# Mutating a minibinder against a putative pterin-4-alpha-carbinolamine dehydratase

The target is a putative pterin-4-alpha-carbinolamine dehydratase from Mycobacterium.

Target sequence: MTVSTPEQHEQRASHDASEGKHNVCQGRLAALADAAVSEKLGALPGWQLLDMRLSRAFQCTNFDQSIDFMNRVASIANDINHHPDIAVLDKRSVRVTAWTRKLGYLTDIDFDLAASVEAMYATEFADRPAR

Starting binder sequence: MSEKEEFKEILREIYALGERLKAEEGGRPNSPLMRAALELVAYIYLNAKASGLDLKEFAKEVLEKAKKDEKYREVAEEGLKIVNQ

Modelled complex:
């Protein structure tokens, strides 16, 4: 997706973030996005780029827990007003895939979502007793 | 408690603070206080290793800066009580 080249191609932020555009260096955003993507991805073990989308599968203990996890991800998504794909696969695997649809690639909010899901998972699901 | 466990606990407590503040406002989606909490958690999580600082000290520095921004002030002030005990 090339809408994010330096000029107004990236200016599809219809969300009008309450602080204006958080990424003020729009003239070099494409270059910063690549380096920032690599660095931020290094901070998120278990997450990977699949087709320029930020994705991770989370293992749950049973189907009910998978649905519960999916609902918690949805709650986070609603709170930040940014919605990933969430899929329960093979009963106990929940894949979360984030990208910024209007731009066709990743922005800071995709990584914010991923880190928030990690914090929630670490506090609510990783500490549950093993089945 | 290891440094990683203490760091996780700090993040967990800021996340829980955001949920408490959201509940106090009626529990509706798009809570500004919950969003502020989630943004602070995400920033601390994503940048702690690259900072080169002790993880708790980094969290404290982020929260100290964040209190200067009206968007994050309430969450940051409460979060500092958690980090400072």
């Amino acid at each position: 997706m090339t809408v994010s080249t330096p000029e107004q191609h990236e200016q599809r932020a219809s969300h009008d973030a309450s602080e204006g555009k958080h990424n003020v260096c729009q003239g070099r955003l494409a270059a910063l996005a690549d380096a920032a993507v690599s660095e931020k991805l290094g901070a998120l073990p278990g997450w990977q780029l699949l087709d320029m989308r930020l994705s991770r599968a989370f293992q749950c203990t049973n189907f009910d827990q998978s649905i519960d996890f999916m609902n918690r991800v949805a709650s986070i998504a609603n709170d930040i007003n940014h919605h990933p794909d969430i899929a329960v696969l093979d009963k106990r695997s929940v894949r979360v895939t984030a990208w910024t649809r209007k731009l066709g690639y990743l922005t800071d909010i995709d990584f914010d979502l991923a880190a928030s899901v990690e914090a929630m998972y670490a506090t609510e699901f990783a500490d549950r007793p093993a089945r | 408690m290891s440094e990683k466990e203490e760091f996780k606990e700090i993040l967990r407590e800021i996340y829980a603070l955001g949920e408490r503040l959201k509940a106090e406002e009626g529990g509706r989606p798009n809570s500004p206080l919950m969003r502020a909490a989630l943004e602070l958690v995400a920033y601390i999580y994503l940048n702690a290793k690259a900072s080169g600082l002790d993880l708790k000290e980094f969290a404290k520095e982020v929260l100290e800066k964040a209190k200067k921004d009206e968007k994050y002030r309430e969450v940051a002030e409460e979060g500092l009580k958690i980090v400072n005990q």

All structures and binding changes described here are computed predictions, not experimental observations.

1. Q: Y15, in the binder's first helix, hydrogen-bonds to target R72 and lies against target I76 and M120. What does Y15L do? A: The candidate is predicted to bind more tightly than the starting design, and Y15L is kept. Leucine only grazes target M120, T123 and E124, and the binder shifts. Binder P29 now meets target N78 and binder Y45 reaches target A119, although binder L46 leaves target F111 and binder E19 nears the like-charged target D79. The smaller side chain may allow a better overall fit that outweighs the lost hydrogen bond.

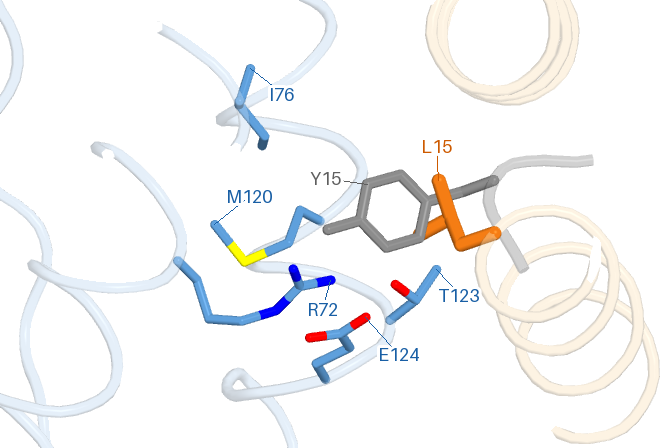
Y15L, with the old side chain in gray, the new one in orange, and target R72, I76, M120, T123 and E124 in blue. Here and below, any dashes link polar atoms that lie close in one sampled model; only those that persist from model to model count as bonds in the text.

2. Q: In the best design so far, A42 in the second helix rests on target A115. How does A42L fare? A: Predicted binding is far weaker, so alanine stays. The candidate cannot be placed reliably on the target. The helix probably lies too close to the target here to make room for leucine.

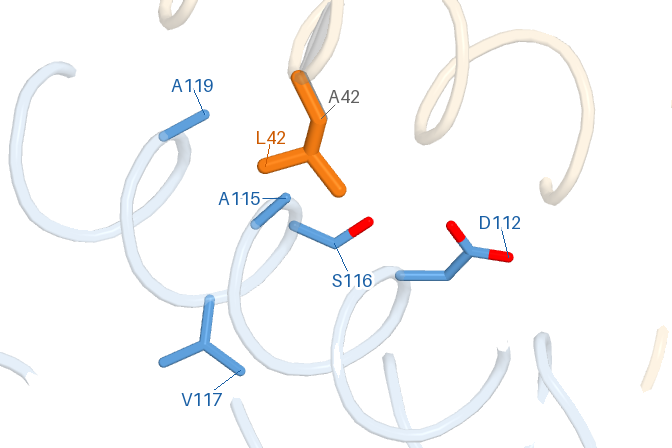
A42L overlaid on the earlier design's pose, with target D112, A115, S116, V117 and A119.

3. Q: Binder L55, in the third helix, makes no lasting contact with the target. What follows from L55I? A: This candidate is predicted to bind more tightly, making Y15L/L55I the best design so far. Isoleucine has no stable target contact either, but binder L15 settles on target A119, and binder loop residues N30 and S31 gain backbone hydrogen bonds to target D79. Binder E19 moves away from that aspartate, and binder P29 leaves target N78. The effect seems indirect, perhaps through altered packing within the binder.

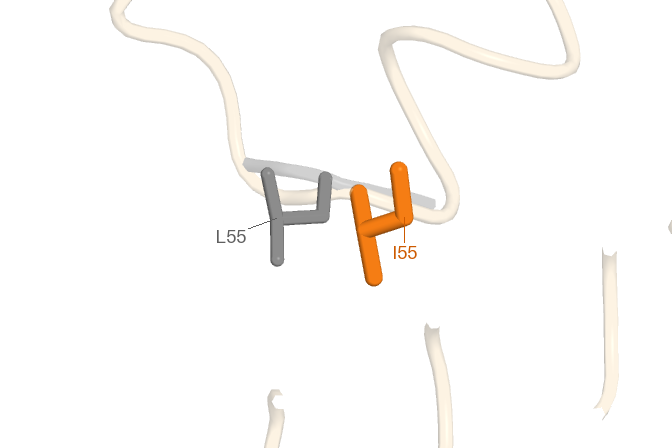
L55I, with the earlier binder overlaid on the new pose and no target residue near enough to draw.

4. Q: K22 in the binder's first helix forms a salt bridge with target D79, while L46 in the second touches target L44, F111 and A115. What happens with K22S/L46M? A: The pair is predicted to bind much more weakly and is dropped. No dependable bound structure emerges. Serine cannot form the salt bridge, and flexible methionine may fit the nonpolar patch less well, but the two effects cannot be separated.

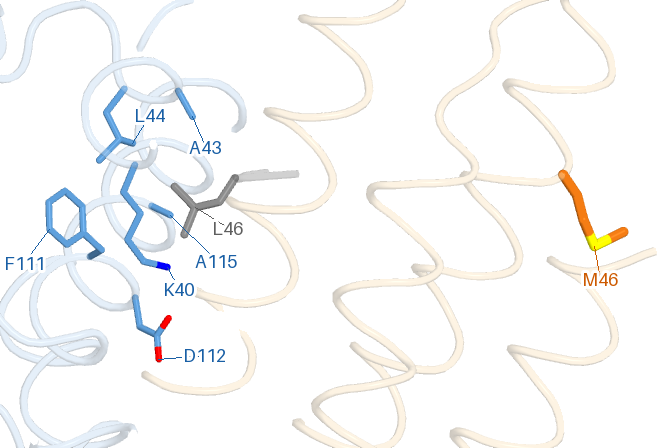
L46M overlaid on the earlier design's pose, with target residues including L44, F111 and A115.

5. Q: Binder L15, in the first helix, now sits against target A119. What is the effect of L15F? A: Binding is predicted to be far weaker, and leucine remains. Phenylalanine touches target R72, I76 and M120, the same partners the original tyrosine had. Both aromatic residues trail leucine, which suggests that a ring here hinders the overall fit even though it reaches more of the target.

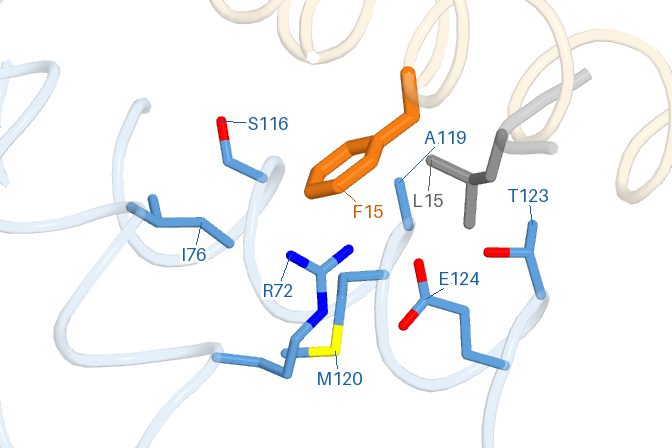
L15F with target residues including R72, I76, A119 and M120.

6. Q: L11 in the binder's first helix touches target A119, and A42 in the second now rests on target D112. How does L11Y/A42L compare with the best design so far? A: It is predicted to bind much more weakly, and neither mutation is kept. Its position on the target is uncertain. A42L was already very unfavorable alone and may be enough to explain this, so the effect of L11Y is unknown.

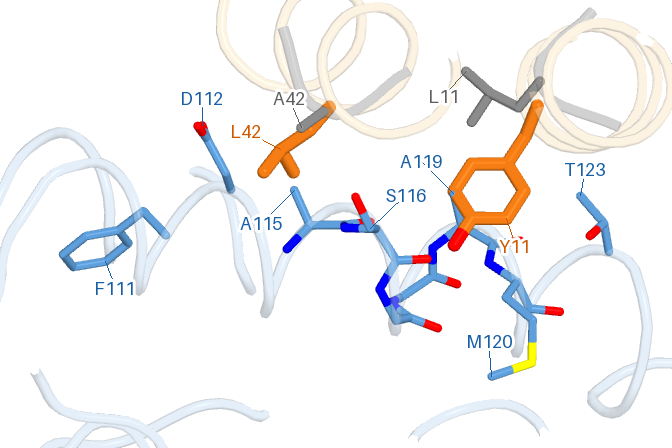
L11Y/A42L overlaid on the earlier design's pose, with target residues including D112, A115 and A119.

7. Q: Binder L15 offers a nonpolar side chain to target A119. What does L15R do at this first-helix site? A: The candidate is predicted to bind more weakly and is set aside. Arginine lands near target R72, where the two positive charges probably repel. The binder shifts: its K8 and L11 meet target T123, and its R12 trades packing on that threonine for a hydrogen bond to the threonine's backbone. Target D79 loses its packing with binder K22 and its hydrogen bond with binder N30.

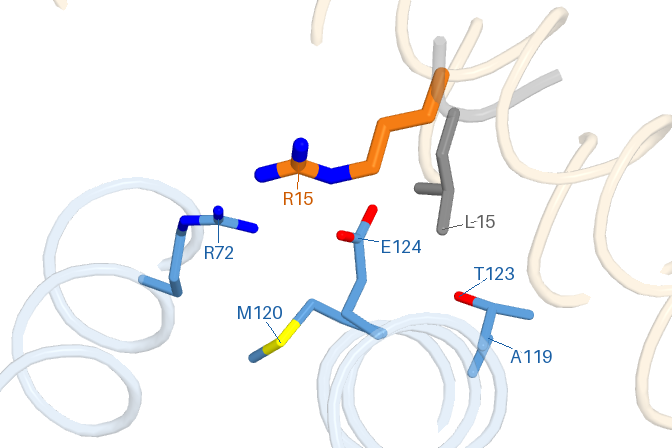
L15R with target R72, A119, M120, T123 and E124.

8. Q: R12 in the binder's first helix leans on target T123, and Y45 in the second covers target L44, A115 and E118. What comes of R12L/Y45R? A: Much weaker binding is predicted, so both original residues stay. There is no trustworthy pose from which to read new contacts. Replacing an aromatic ring with a charge beside target L44 and A115 is a plausible cost, but R12L may contribute too.

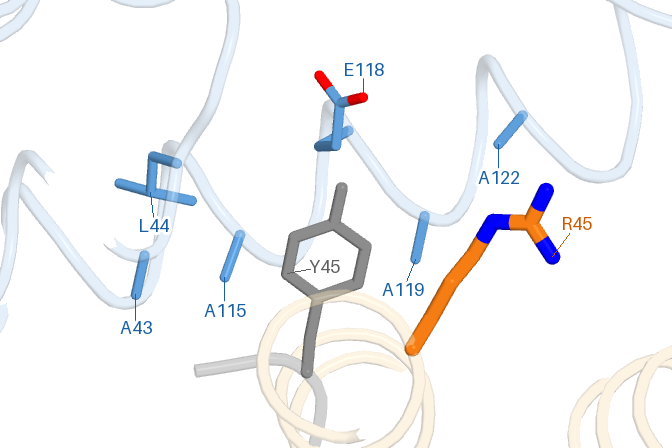
Y45R with target residues including L44, A115 and E118.

9. Q: Binder L38, in the second helix, nestles against target I76 and I80 and has a backbone hydrogen bond with target S116. How does L38R fare? A: It is predicted to bind far more weakly and is not carried forward. Arginine still touches target I76 and forms a salt bridge with target D79, but leaves target I80. The binder moves, with its L15 coming off target A119 and its K22 no longer packing against target D79. The new salt bridge apparently cannot replace leucine's fit against the two isoleucines.

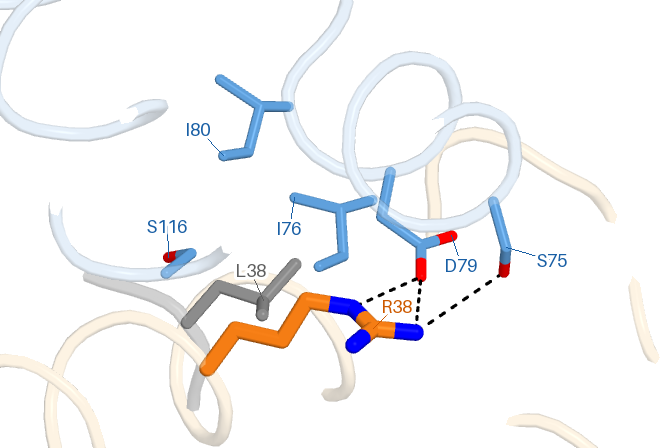
L38R with target S75, I76, D79, I80 and S116.

10. Q: The ring of Y45, in the binder's second helix, lies across target L44, A115 and E118. What does Y45Q do? A: This candidate is predicted to bind more weakly, so tyrosine is retained. Glutamine reaches target L44 and A115 but not E118. Farther away, binder K22 loses its packing on target D79, and binder N30 and R35 lose hydrogen bonds to the backbone of target N78 and I80, respectively. The broad ring may help steady the whole interface.

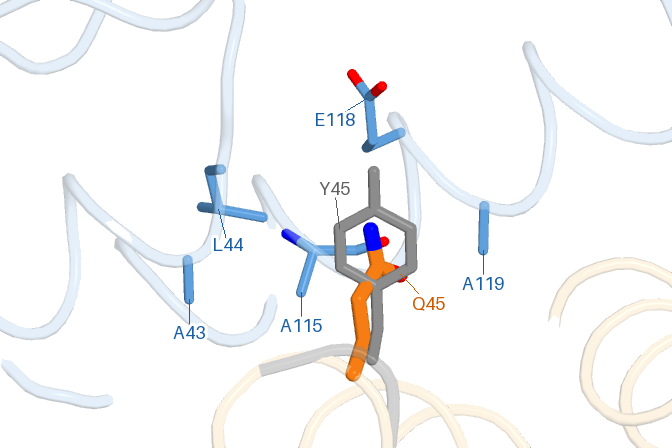
Y45Q with target A43, L44, A115, E118 and A119.

11. Q: S31, in a binder loop, makes a backbone hydrogen bond to target D79. What happens with S31R? A: Predicted binding becomes much weaker, and serine stays. Arginine touches target N78 and forms a salt bridge with target D79, but the binder shifts and its N30 loses hydrogen bonds to both residues. The loop's close backbone fit seems to be worth more than an added charge pair.

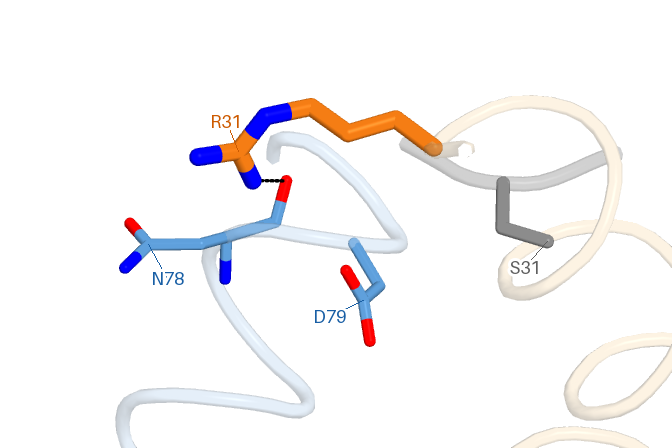
S31R with target N78 and D79.

12. Q: Binder L38 meets target I76 and I80 from the second helix. What is the effect of L38F? A: The candidate is predicted to bind far more weakly and is discarded. Phenylalanine touches target I76, D79, I80 and S116, while binder R35 loses its hydrogen bond to the backbone of target I80. These contacts hardly explain so large a loss. Taken with L38R, it suggests that the site needs leucine's size and shape as well as a nonpolar surface.

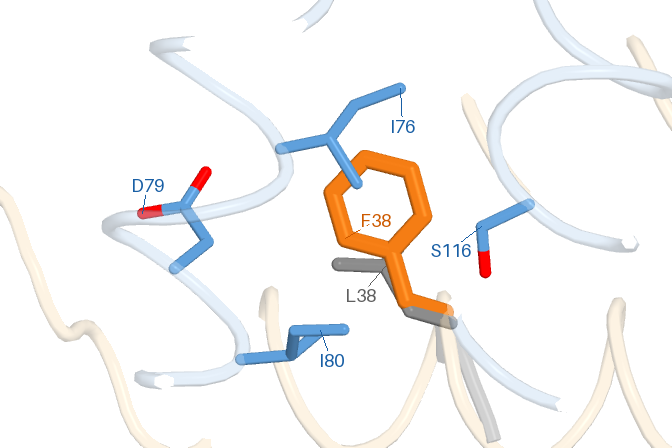
L38F with target I76, D79, I80 and S116.

13. Q: In the binder's first helix, L15 touches target A119 and K22 pairs with target D79. How does L15M/K22I fare? A: Far weaker binding is predicted, and the best design so far is unchanged. No reliable binding arrangement is found. As with K22S/L46M, the lysine's charge is gone, which points to the salt bridge as a shared cause, though neither candidate changes K22 alone.

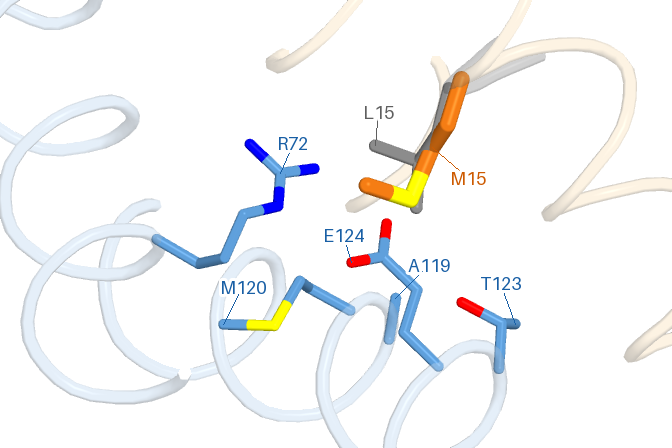
L15M overlaid on the earlier design's pose, with target R72, A119, M120, T123 and E124.

14. Q: R12, in the binder's first helix, rests against target T123. What follows from R12Q? A: It is predicted to bind more weakly, so arginine remains. Glutamine still touches target T123, but binder R35 loses its hydrogen bond to the backbone of target I80. Arginine's length or charge may matter, though the local contacts do not show why.

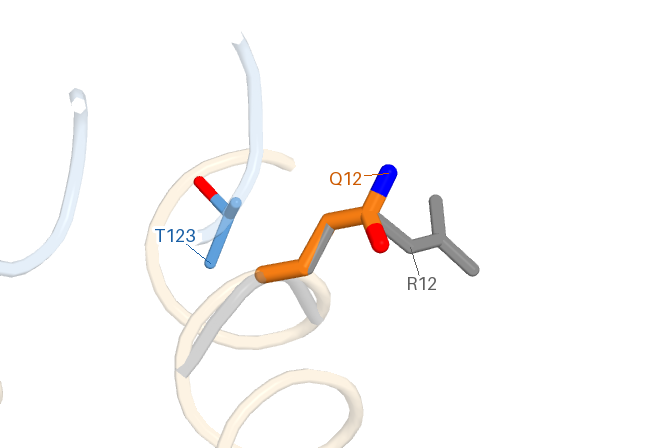
R12Q with target T123, the earlier binder overlaid on the new pose.

15. Q: Binder loop residue R28 only brushes target D79, and E39 in the binder's second helix has no consistent target contact. What does R28K/E39D do? A: The candidate is predicted to bind more tightly, and both mutations join Y15L/L55I in the best design so far. Each keeps its charge in a smaller side chain. Binder K28 still only brushes target D79, and binder D39 finds no steady partner. Backbone hydrogen bonds between binder N30 and target N78, and between binder L38 and target S116, disappear. The contacts do not explain the gain, and neither mutation can be credited alone.

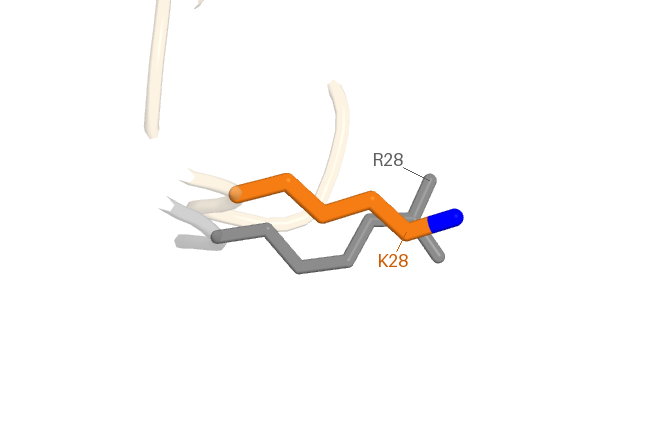
R28K, with no target residue near enough to draw.

16. Q: S51, in the binder's second helix, has no sustained contact with the target. What happens with S51K? A: Binding is predicted to be much weaker, and serine is kept. Lysine makes no stable target contact either, yet the binder shifts. Its L38 regains the hydrogen bond with target S116, its L11 leaves target A119, and its D39 approaches target D112. Lost packing and repulsion between the two aspartates may account for the result.

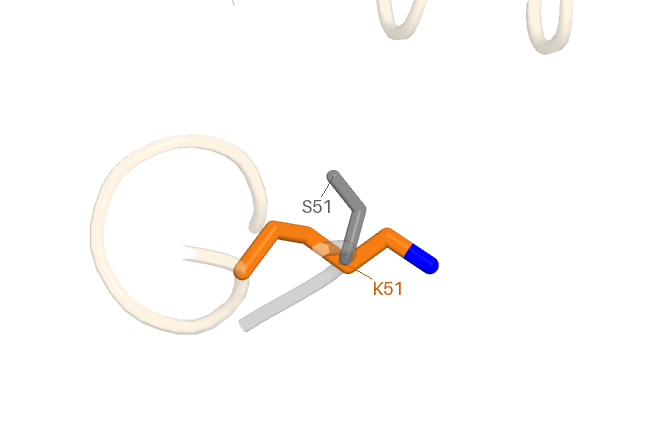
S51K, with no target residue close enough to show.

The best design overall is candidate 15, carrying Y15L/R28K/E39D/L55I. It is predicted to bind far more tightly than the starting design, and its interface is modelled with confidence.

Final binder sequence: MSEKEEFKEILREILALGERLKAEEGGKPNSPLMRAALDLVAYIYLNAKASGLDIKEFAKEVLEKAKKDEKYREVAEEGLKIVNQ

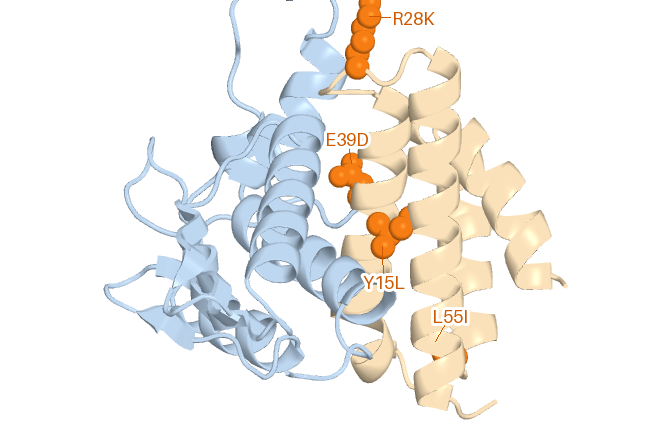
The final complex, with the target in pale blue, the binder in pale orange and the side chains of Y15L/R28K/E39D/L55I as orange spheres.

The predictions favor a binder whose second helix presents a closely fitted, largely nonpolar face. That means leucine at 38 against target I76 and I80, a small alanine at 42 beside target D112, and tyrosine at 45 across target L44, A115 and E118. Binder L46 extends this face onto target F111. On the first helix, leucine is preferred at 15, against target A119 and M120, and arginine at 12, against target T123.

Target D79 is the main polar anchor in the models, taking a salt bridge from binder K22 and a backbone hydrogen bond from binder N30. Lysine at 22 appears worth preserving, although the evidence comes only from paired mutations. Binder K8, E19, M34 and R35 also meet the target, but their preferences are untested.

The predictions disfavor aromatic or positive side chains at binder position 15, larger ones at 38 and 42, loss of the ring at 45, and lysine at 51. They also disfavor arginine at 31 or 38, where a new salt bridge to target D79 comes at the expense of existing contacts. Outside the main contacts, they favor the conservative changes of isoleucine at 55 and lysine at 28 together with aspartate at 39.